The site on this AMIN domain-containing protein from Nocardioides mixes hydrophobic side chains with arginines and exposed backbone, across strands and loops. A binder has to cover the greasy parts without burying polar groups that lack a partner. Here the binder is a nanobody, and both chains are numbered sequentially rather than by an antibody scheme.

Target: MTMLQAATEDRIAIHTVKNPAAGQLVEIGAGNRLDVKFTHGLTSSWEVVTRPVNLVPLAVGRASFSFLAFRTDVPVQELVLRRSSGETRTLRVVTQP

Starting nanobody: QVQLVESGGGLVQAGGSLRLSCAASGSTISNYYMGWYRQAPGKERELVAAISSSGDETYYADSVKGRFTISRDNAKNTVYLQMNSLKPEDTAVYYCAAVVRGATFDYWGQGTQVTVSS

The predicted pose of the binder on its target:
Amino acid sequence: MTMLQAATEDRIAIHTVKNPAAGQLVEIGAGNRLDVKFTHGLTSSWEVVTRPVNLVPLAVGRASFSFLAFRTDVPVQELVLRRSSGETRTLRVVTQP
Amino acid sequence: QVQLVESGGGLVQAGGSLRLSCAASGSTISNYYMGWYRQAPGKERELVAAISSSGDETYYADSVKGRFTISRDNAKNTVYLQMNSLKPEDTAVYYCAAVVRGATFDYWGQGTQVTVSS
Repeated sequence: MTMLQAATEDRIAIHTVKNPAAGQLVEIGAGNRLDVKFTHGLTSSWEVVTRPVNLVPLAVGRASFSFLAFRTDVPVQELVLRRSSGETRTLRVVTQP
Repeated sequence: QVQLVESGGGLVQAGGSLRLSCAASGSTISNYYMGWYRQAPGKERELVAAISSSGDETYYADSVKGRFTISRDNAKNTVYLQMNSLKPEDTAVYYCAAVVRGATFDYWGQGTQVTVSS
């Protein structure tokens, strides 16, 4: 089971998206971690509103925007975050094999 | 509607083993990514292990790699977490979750307590 052991022992690459632009395209390999970070406002908070099914959250809570990307046949999926003001950011996520 | 019921938790000595079960009803779990999360007091609920809908991809948190194994049994509509070489740091309420498109996890079990004494 060389492939399973390699996957168990391999370091997961982390793809960090800081302050995403509206409609930003994000490409991530299957098996890797996607982090979304915002650097503004202690009084502002973001929350996940729409999540692609293949992006499994690493933690549950408003403070965490880290996801493990599983393989998917869907070419482009949307991850939508919303801040307390009502402003949204839509990321267009492409998960590569 | 999917209902998830965890079982298999309890008190165990460090170094021991437990097998958690997550029995699903109301719908087959074959279309869902399934995950085990845990929550210790004062901490966020965090992903421990996940398994793809097809079962061919698994994920383990670094803190449990080599000790925990997630698996699924389609005939029983059940997901398992085999936990070996348990440590006091593994003490938490363990939750089974089914991942649904478009939202955070929509289906959670009630949780099962795991307590590891030194």

All structures and changes in binding come from computational prediction, and nothing is measured at the bench. Each variant carries one nanobody edit and is compared with the baseline, the best design up to that point.

## Tyr33→Gly

Tyr33→Gly, in CDR1, appears to impair predicted binding severely. The tyrosine rests against target Val53, Asn54 and Phe70 and hydrogen bonds to the backbone of target Arg71. With glycine, no reliable complex emerges, suggesting that this position needs a side chain. Tyrosine stays.

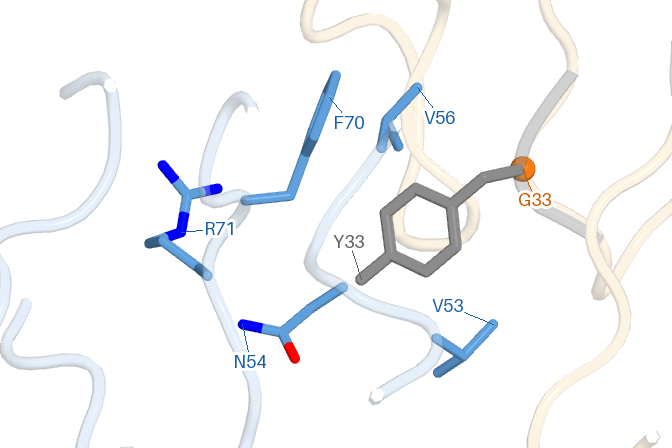
Tyr33→Gly laid onto the earlier pose, with the old side chain gray, the new residue orange, and target Val53, Asn54, Val56, Phe70 and Arg71 blue. Each close-up shows one of several predicted models, with close polar atoms joined by dashes; some don't hold up in repeat predictions, and the text doesn't count them.

## Tyr33→Leu

Tyr33→Leu is probably a better binder, by prediction. Leucine keeps only the packing against target Phe70, while nanobody Lys65 gains a hydrogen bond to the backbone of target Asp10. A compact hydrophobic group may fit beside Phe70 more easily than a second ring does. This becomes the baseline.

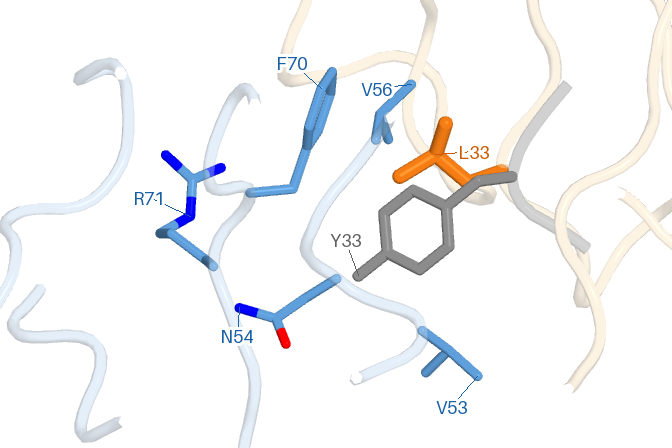
Tyr33→Leu with target Val53, Asn54, Val56, Phe70 and Arg71.

## Val100→Ile

Consider Val100→Ile, in CDR3, which tends to leave predicted binding alone. Valine grazes target Val53, and isoleucine grazes target Arg51. Nanobody Arg101 picks up Val53, while nanobody Thr104 loses its backbone hydrogen bond to Arg51. The position looks peripheral, and valine stays.

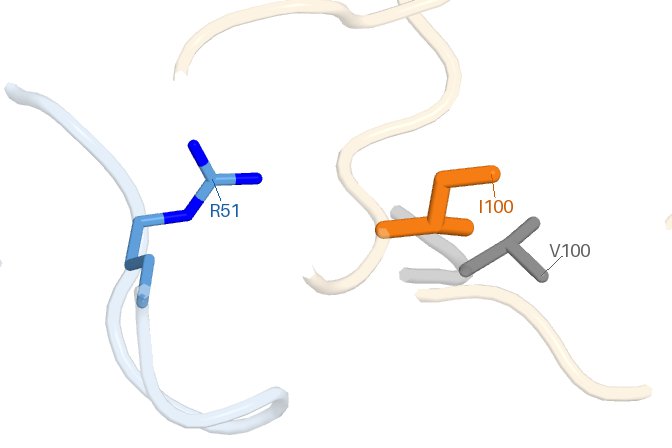
Val100→Ile with target Arg51.

## Ser52→Glu

Ser52→Glu, in CDR2, appears to weaken modelled binding sharply. Serine sits against target Phe70, and glutamate leaves no trustworthy pose to inspect. A longer, charged side chain plausibly has no room against that ring. The edit is dropped.

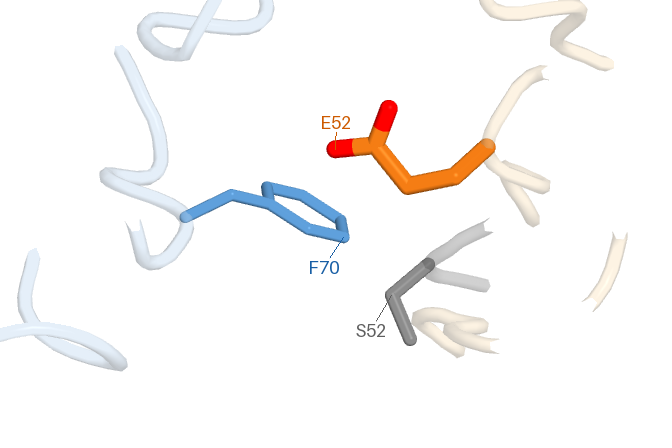
Ser52→Glu with target Phe70.

## Thr104→Glu

Thr104→Glu, in CDR3, is probably neutral for predicted binding. The backbone hydrogen bond to target Arg51 gives way to a faint touch on target Val49. Nanobody Ala103 also loses its bond to Arg51, but Asp106 forms a salt bridge with it. Nanobody Val99 shifts from target Val53 to Val56, which nanobody Phe105 releases. These changes may cancel, and threonine stays.

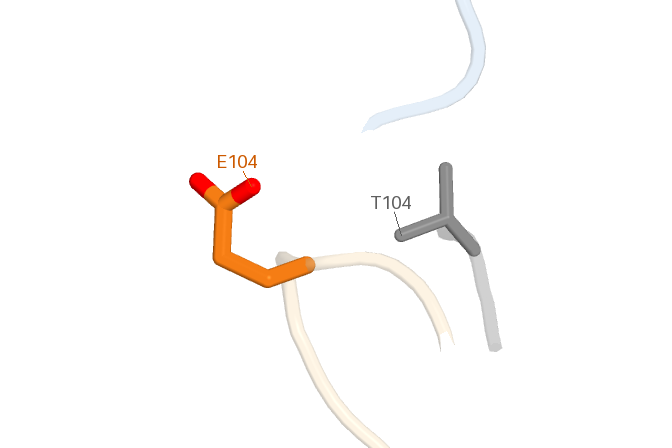
Thr104→Glu, with the old binder laid onto the new pose and no target residue near enough to draw.

## Val99→Phe

Consider Val99→Phe, in CDR3, which tends to improve predicted binding. Valine reaches only target Val53, whereas phenylalanine lies against target Arg51, Val56 and Pro57. Nanobody Asp106 gains a salt bridge to Arg51, and the hydrogen bonds from nanobody Lys65, Ala103 and Thr104 disappear. Broader hydrophobic coverage likely outweighs those losses. This is the new baseline.

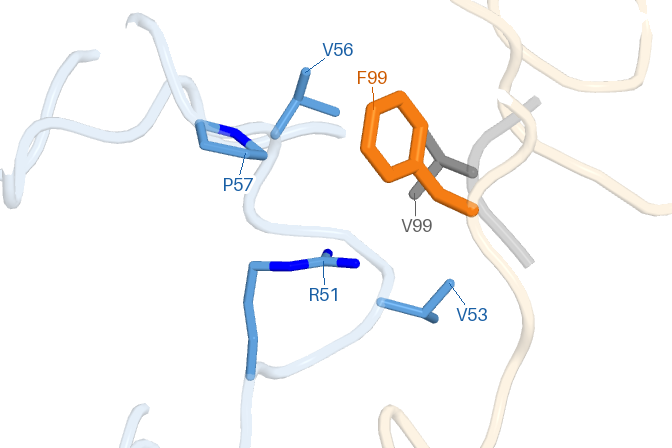
Val99→Phe with target Arg51, Val53, Val56 and Pro57.

## Asp56→Glu

Asp56→Glu, in CDR2, appears to have no effect on computed binding. Aspartate forms a salt bridge with target Arg71, while glutamate only brushes it. The bridge seems to contribute little, perhaps because water competes for both charges. Aspartate stays.

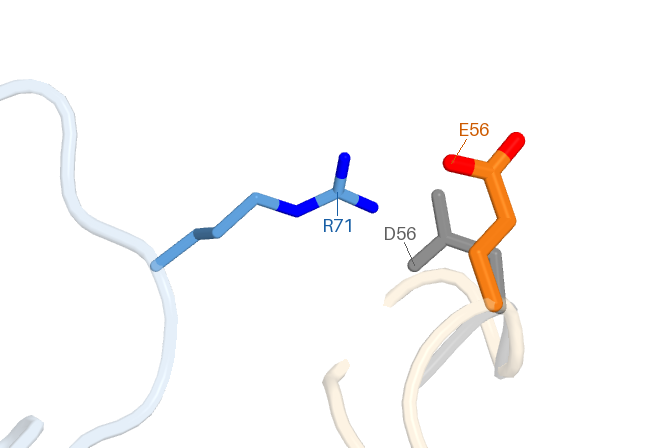
Asp56→Glu with target Arg71.

## Tyr59→Met

Tyr59→Met, in CDR2, is probably a neutral change in the model. Tyrosine covers target Ile12, Leu58 and Leu68, while methionine covers target Gly31, Leu68 and Phe70. Nanobody Leu47 also reaches Leu68. Either long side chain seems to suit this hydrophobic patch, and tyrosine stays.

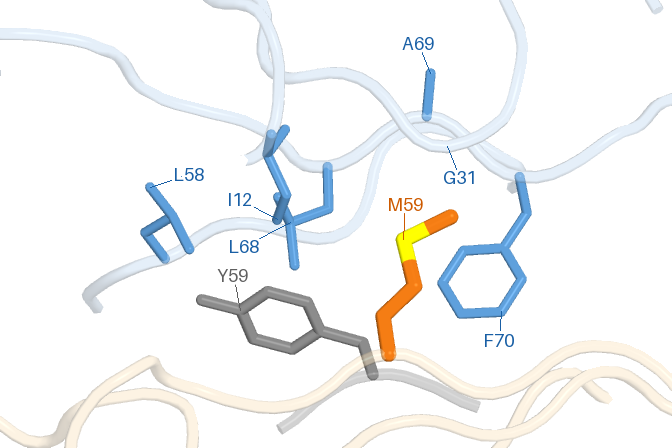
Tyr59→Met with target Ile12, Gly31, Leu58, Leu68, Ala69 and Phe70.

## Ser52→Val

Consider Ser52→Val, which tends to worsen predicted binding. Valine still meets target Phe70, but nanobody Leu33 loses a contact it now has with target Asn54, and nanobody Glu57 loses its hydrogen bond to the backbone of target Arg71. Together with the glutamate result, this suggests that extra bulk here displaces neighbors. Serine stays.

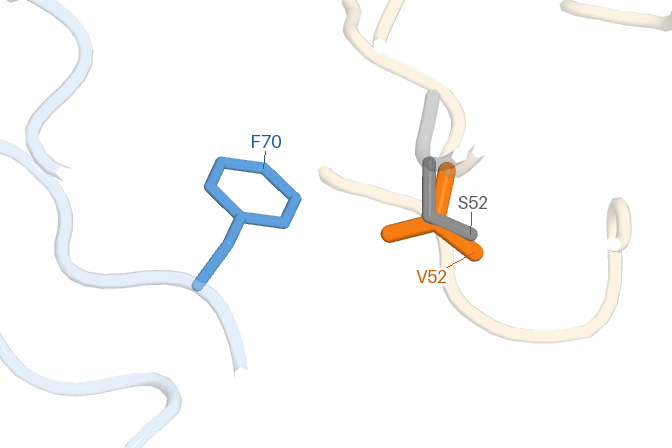
Ser52→Val with target Phe70.

## Leu33→Tyr

Leu33→Tyr, a reversion, appears to impair modelled binding. Tyrosine keeps leucine's contacts with target Asn54 and Phe70 and regains target Val53 and the hydrogen bond to the target Arg71 backbone. These added contacts do not explain the decline, but leucine is again preferred, now alongside nanobody Phe99, and stays.

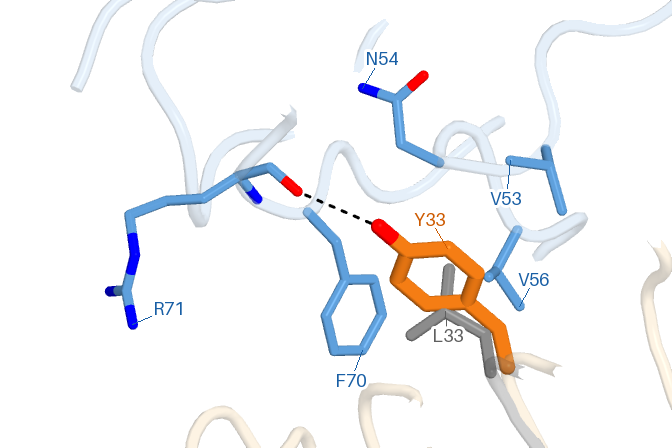
Leu33→Tyr with target Val53, Asn54, Val56, Phe70 and Arg71.

## Ile51→Thr

Ile51→Thr, in CDR2, is probably neutral for computed binding. Both residues only skim target Phe70, so the change in polarity likely matters little to the interface. Isoleucine stays.

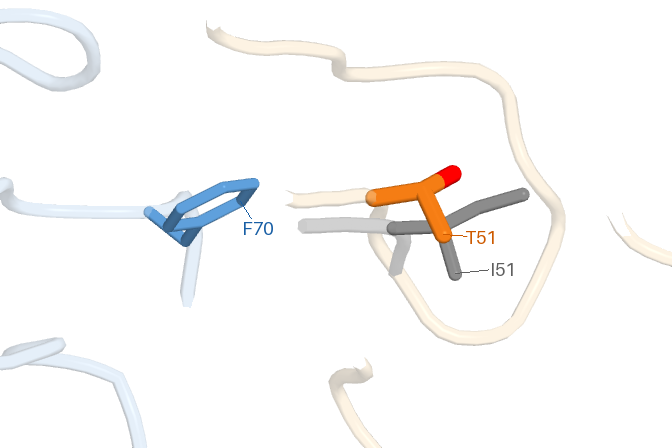
Ile51→Thr with target Phe70.

## Arg101→Lys

Consider Arg101→Lys, in CDR3, which tends to leave modelled binding unchanged. Arginine lightly touches target Val53 and Val74, and lysine only Val53. Both are long and positively charged, and neither finds a charged partner on the target. Arginine remains in the baseline.

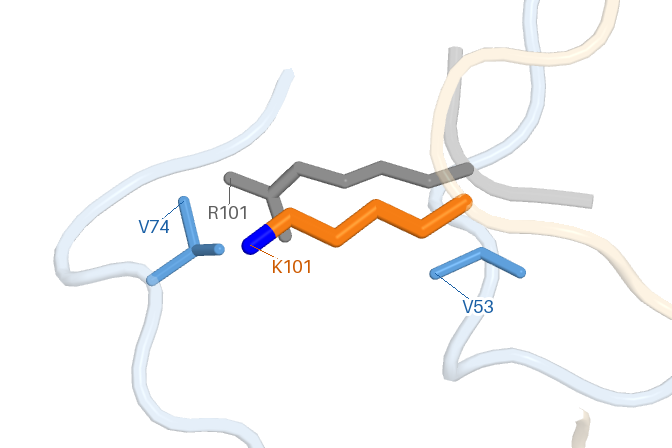
Arg101→Lys with target Val53 and Val74.

## Leu33→Val

Leu33→Val appears to reduce predicted binding. Valine keeps target Phe70 but trades target Asn54 for Val56. With glycine, valine and tyrosine all behind leucine, the position seems to select for intermediate size and reach. Leucine stays.

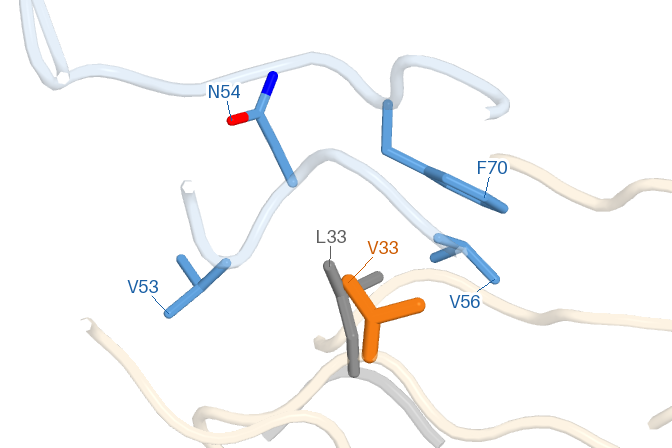
Leu33→Val with target Val53, Asn54, Val56 and Phe70.

## Asp56→Phe

Asp56→Phe is probably a neutral change, as computed. The salt bridge to target Arg71 goes, and the ring finds no lasting contact with the target. Even the charge seems dispensable here, though aspartate stays.

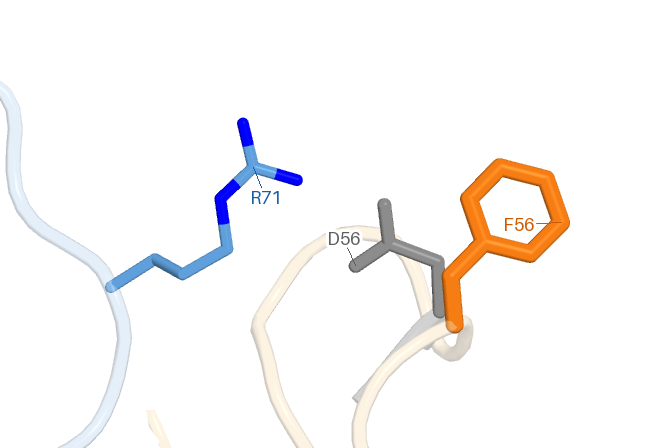
Asp56→Phe with target Arg71.

## Asp56→Tyr

Consider Asp56→Tyr, which tends to leave predicted binding where it is. Tyrosine likewise gives up the bridge to target Arg71 without settling against the target, which fits a position at the rim of the interface. The baseline is unchanged.

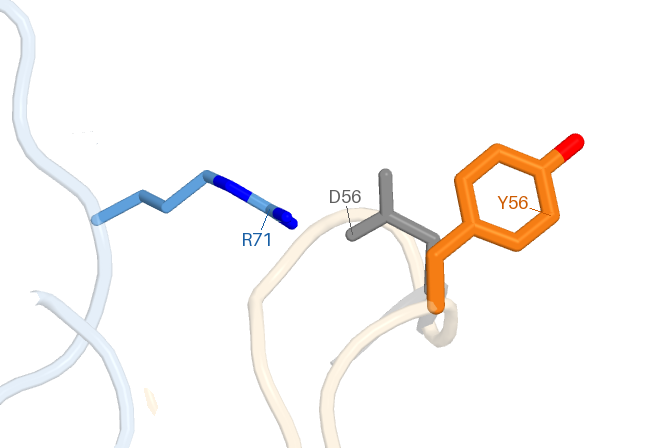
Asp56→Tyr with target Arg71.

## Asp106→Tyr

Asp106→Tyr, in CDR3, appears to have no effect on modelled binding. The salt bridge to target Arg51 is replaced by packing against target Arg51, Pro57 and Val60. Charge pairing and aromatic coverage may be worth about the same here. Aspartate stays.

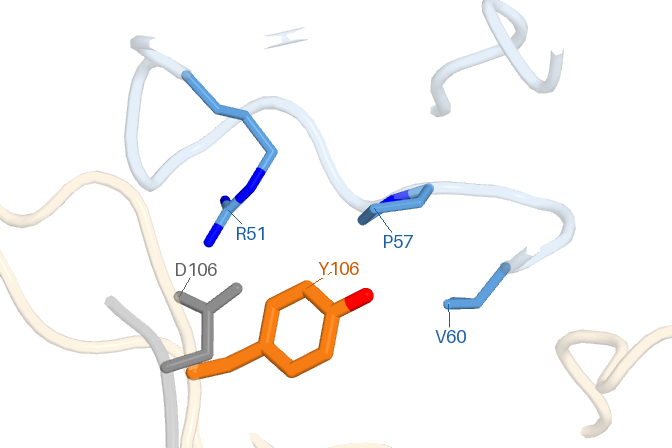
Asp106→Tyr with target Arg51, Pro57 and Val60.

## Arg101→Gly

Arg101→Gly is probably a better binder, according to the model. Arginine only grazes target Val53 and Val74, and glycine only grazes target Arg51 and Val53. Next door, however, nanobody Gly102 gains a backbone-to-backbone hydrogen bond with Arg51. Glycine may let the loop bend into place, or remove a positive charge near Arg51, and lysine would do neither. The edit is kept.

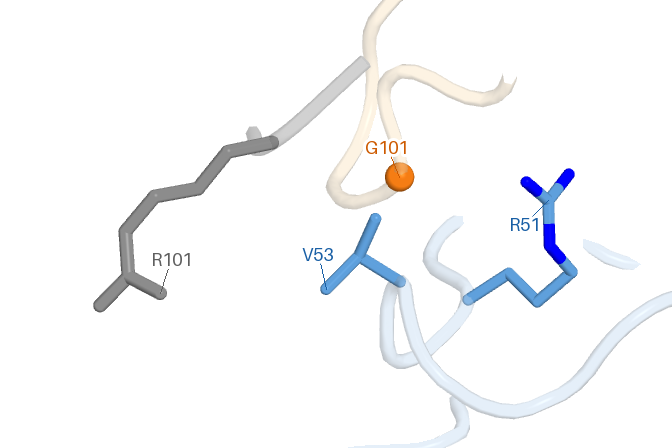
Arg101→Gly, with the old binder laid onto the new pose, beside target Arg51 and Val53.

## The resulting design

The best design carries Tyr33→Leu, Val99→Phe and Arg101→Gly. Its modelled interface is confident, and it is predicted to bind far better than the starting nanobody.

Final nanobody: QVQLVESGGGLVQAGGSLRLSCAASGSTISNYLMGWYRQAPGKERELVAAISSSGDETYYADSVKGRFTISRDNAKNTVYLQMNSLKPEDTAVYYCAAFVGGATFDYWGQGTQVTVSS

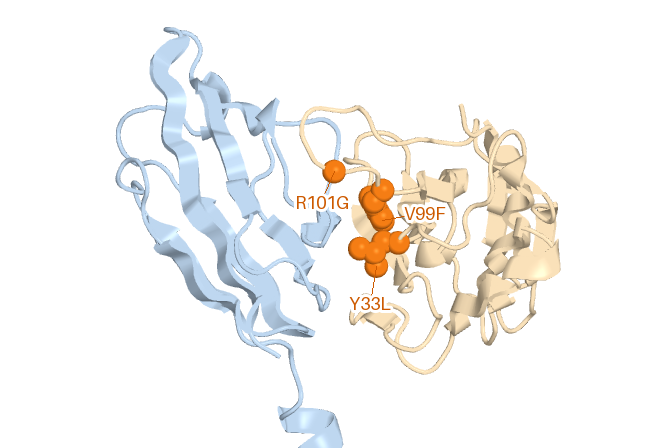
The final complex, with the target pale blue, the nanobody pale orange, and side chains that differ from the start as orange spheres.

## What the target asks for

The predictions favor close hydrophobic packing on two patches. Around target Phe70, they prefer leucine at nanobody position 33 and a small residue such as serine at 52, with tyrosine or methionine at 59 reaching target Leu68. Over target Val56 and Pro57, they prefer phenylalanine to valine at nanobody position 99.

Backbone hydrogen bonds complete the modelled interface. Nanobody Tyr37, Glu44, Arg45 and Leu47 bond to the target backbone from Pro57 to Arg62, and nanobody Trp108 rests on target Val60, though no variant tests these framework residues. Nanobody Glu57, also untested, holds target Arg71. Glycine is favored at nanobody position 101, where it accompanies the backbone bond from Gly102 to target Arg51.

The salt bridges from nanobody positions 56 and 106 look replaceable, and positions 51, 100 and 104 tolerate the edits tried. The predictions argue against enlarging nanobody Ser52, especially with a charge, and against removing the side chain at 33 or replacing its leucine with valine or tyrosine.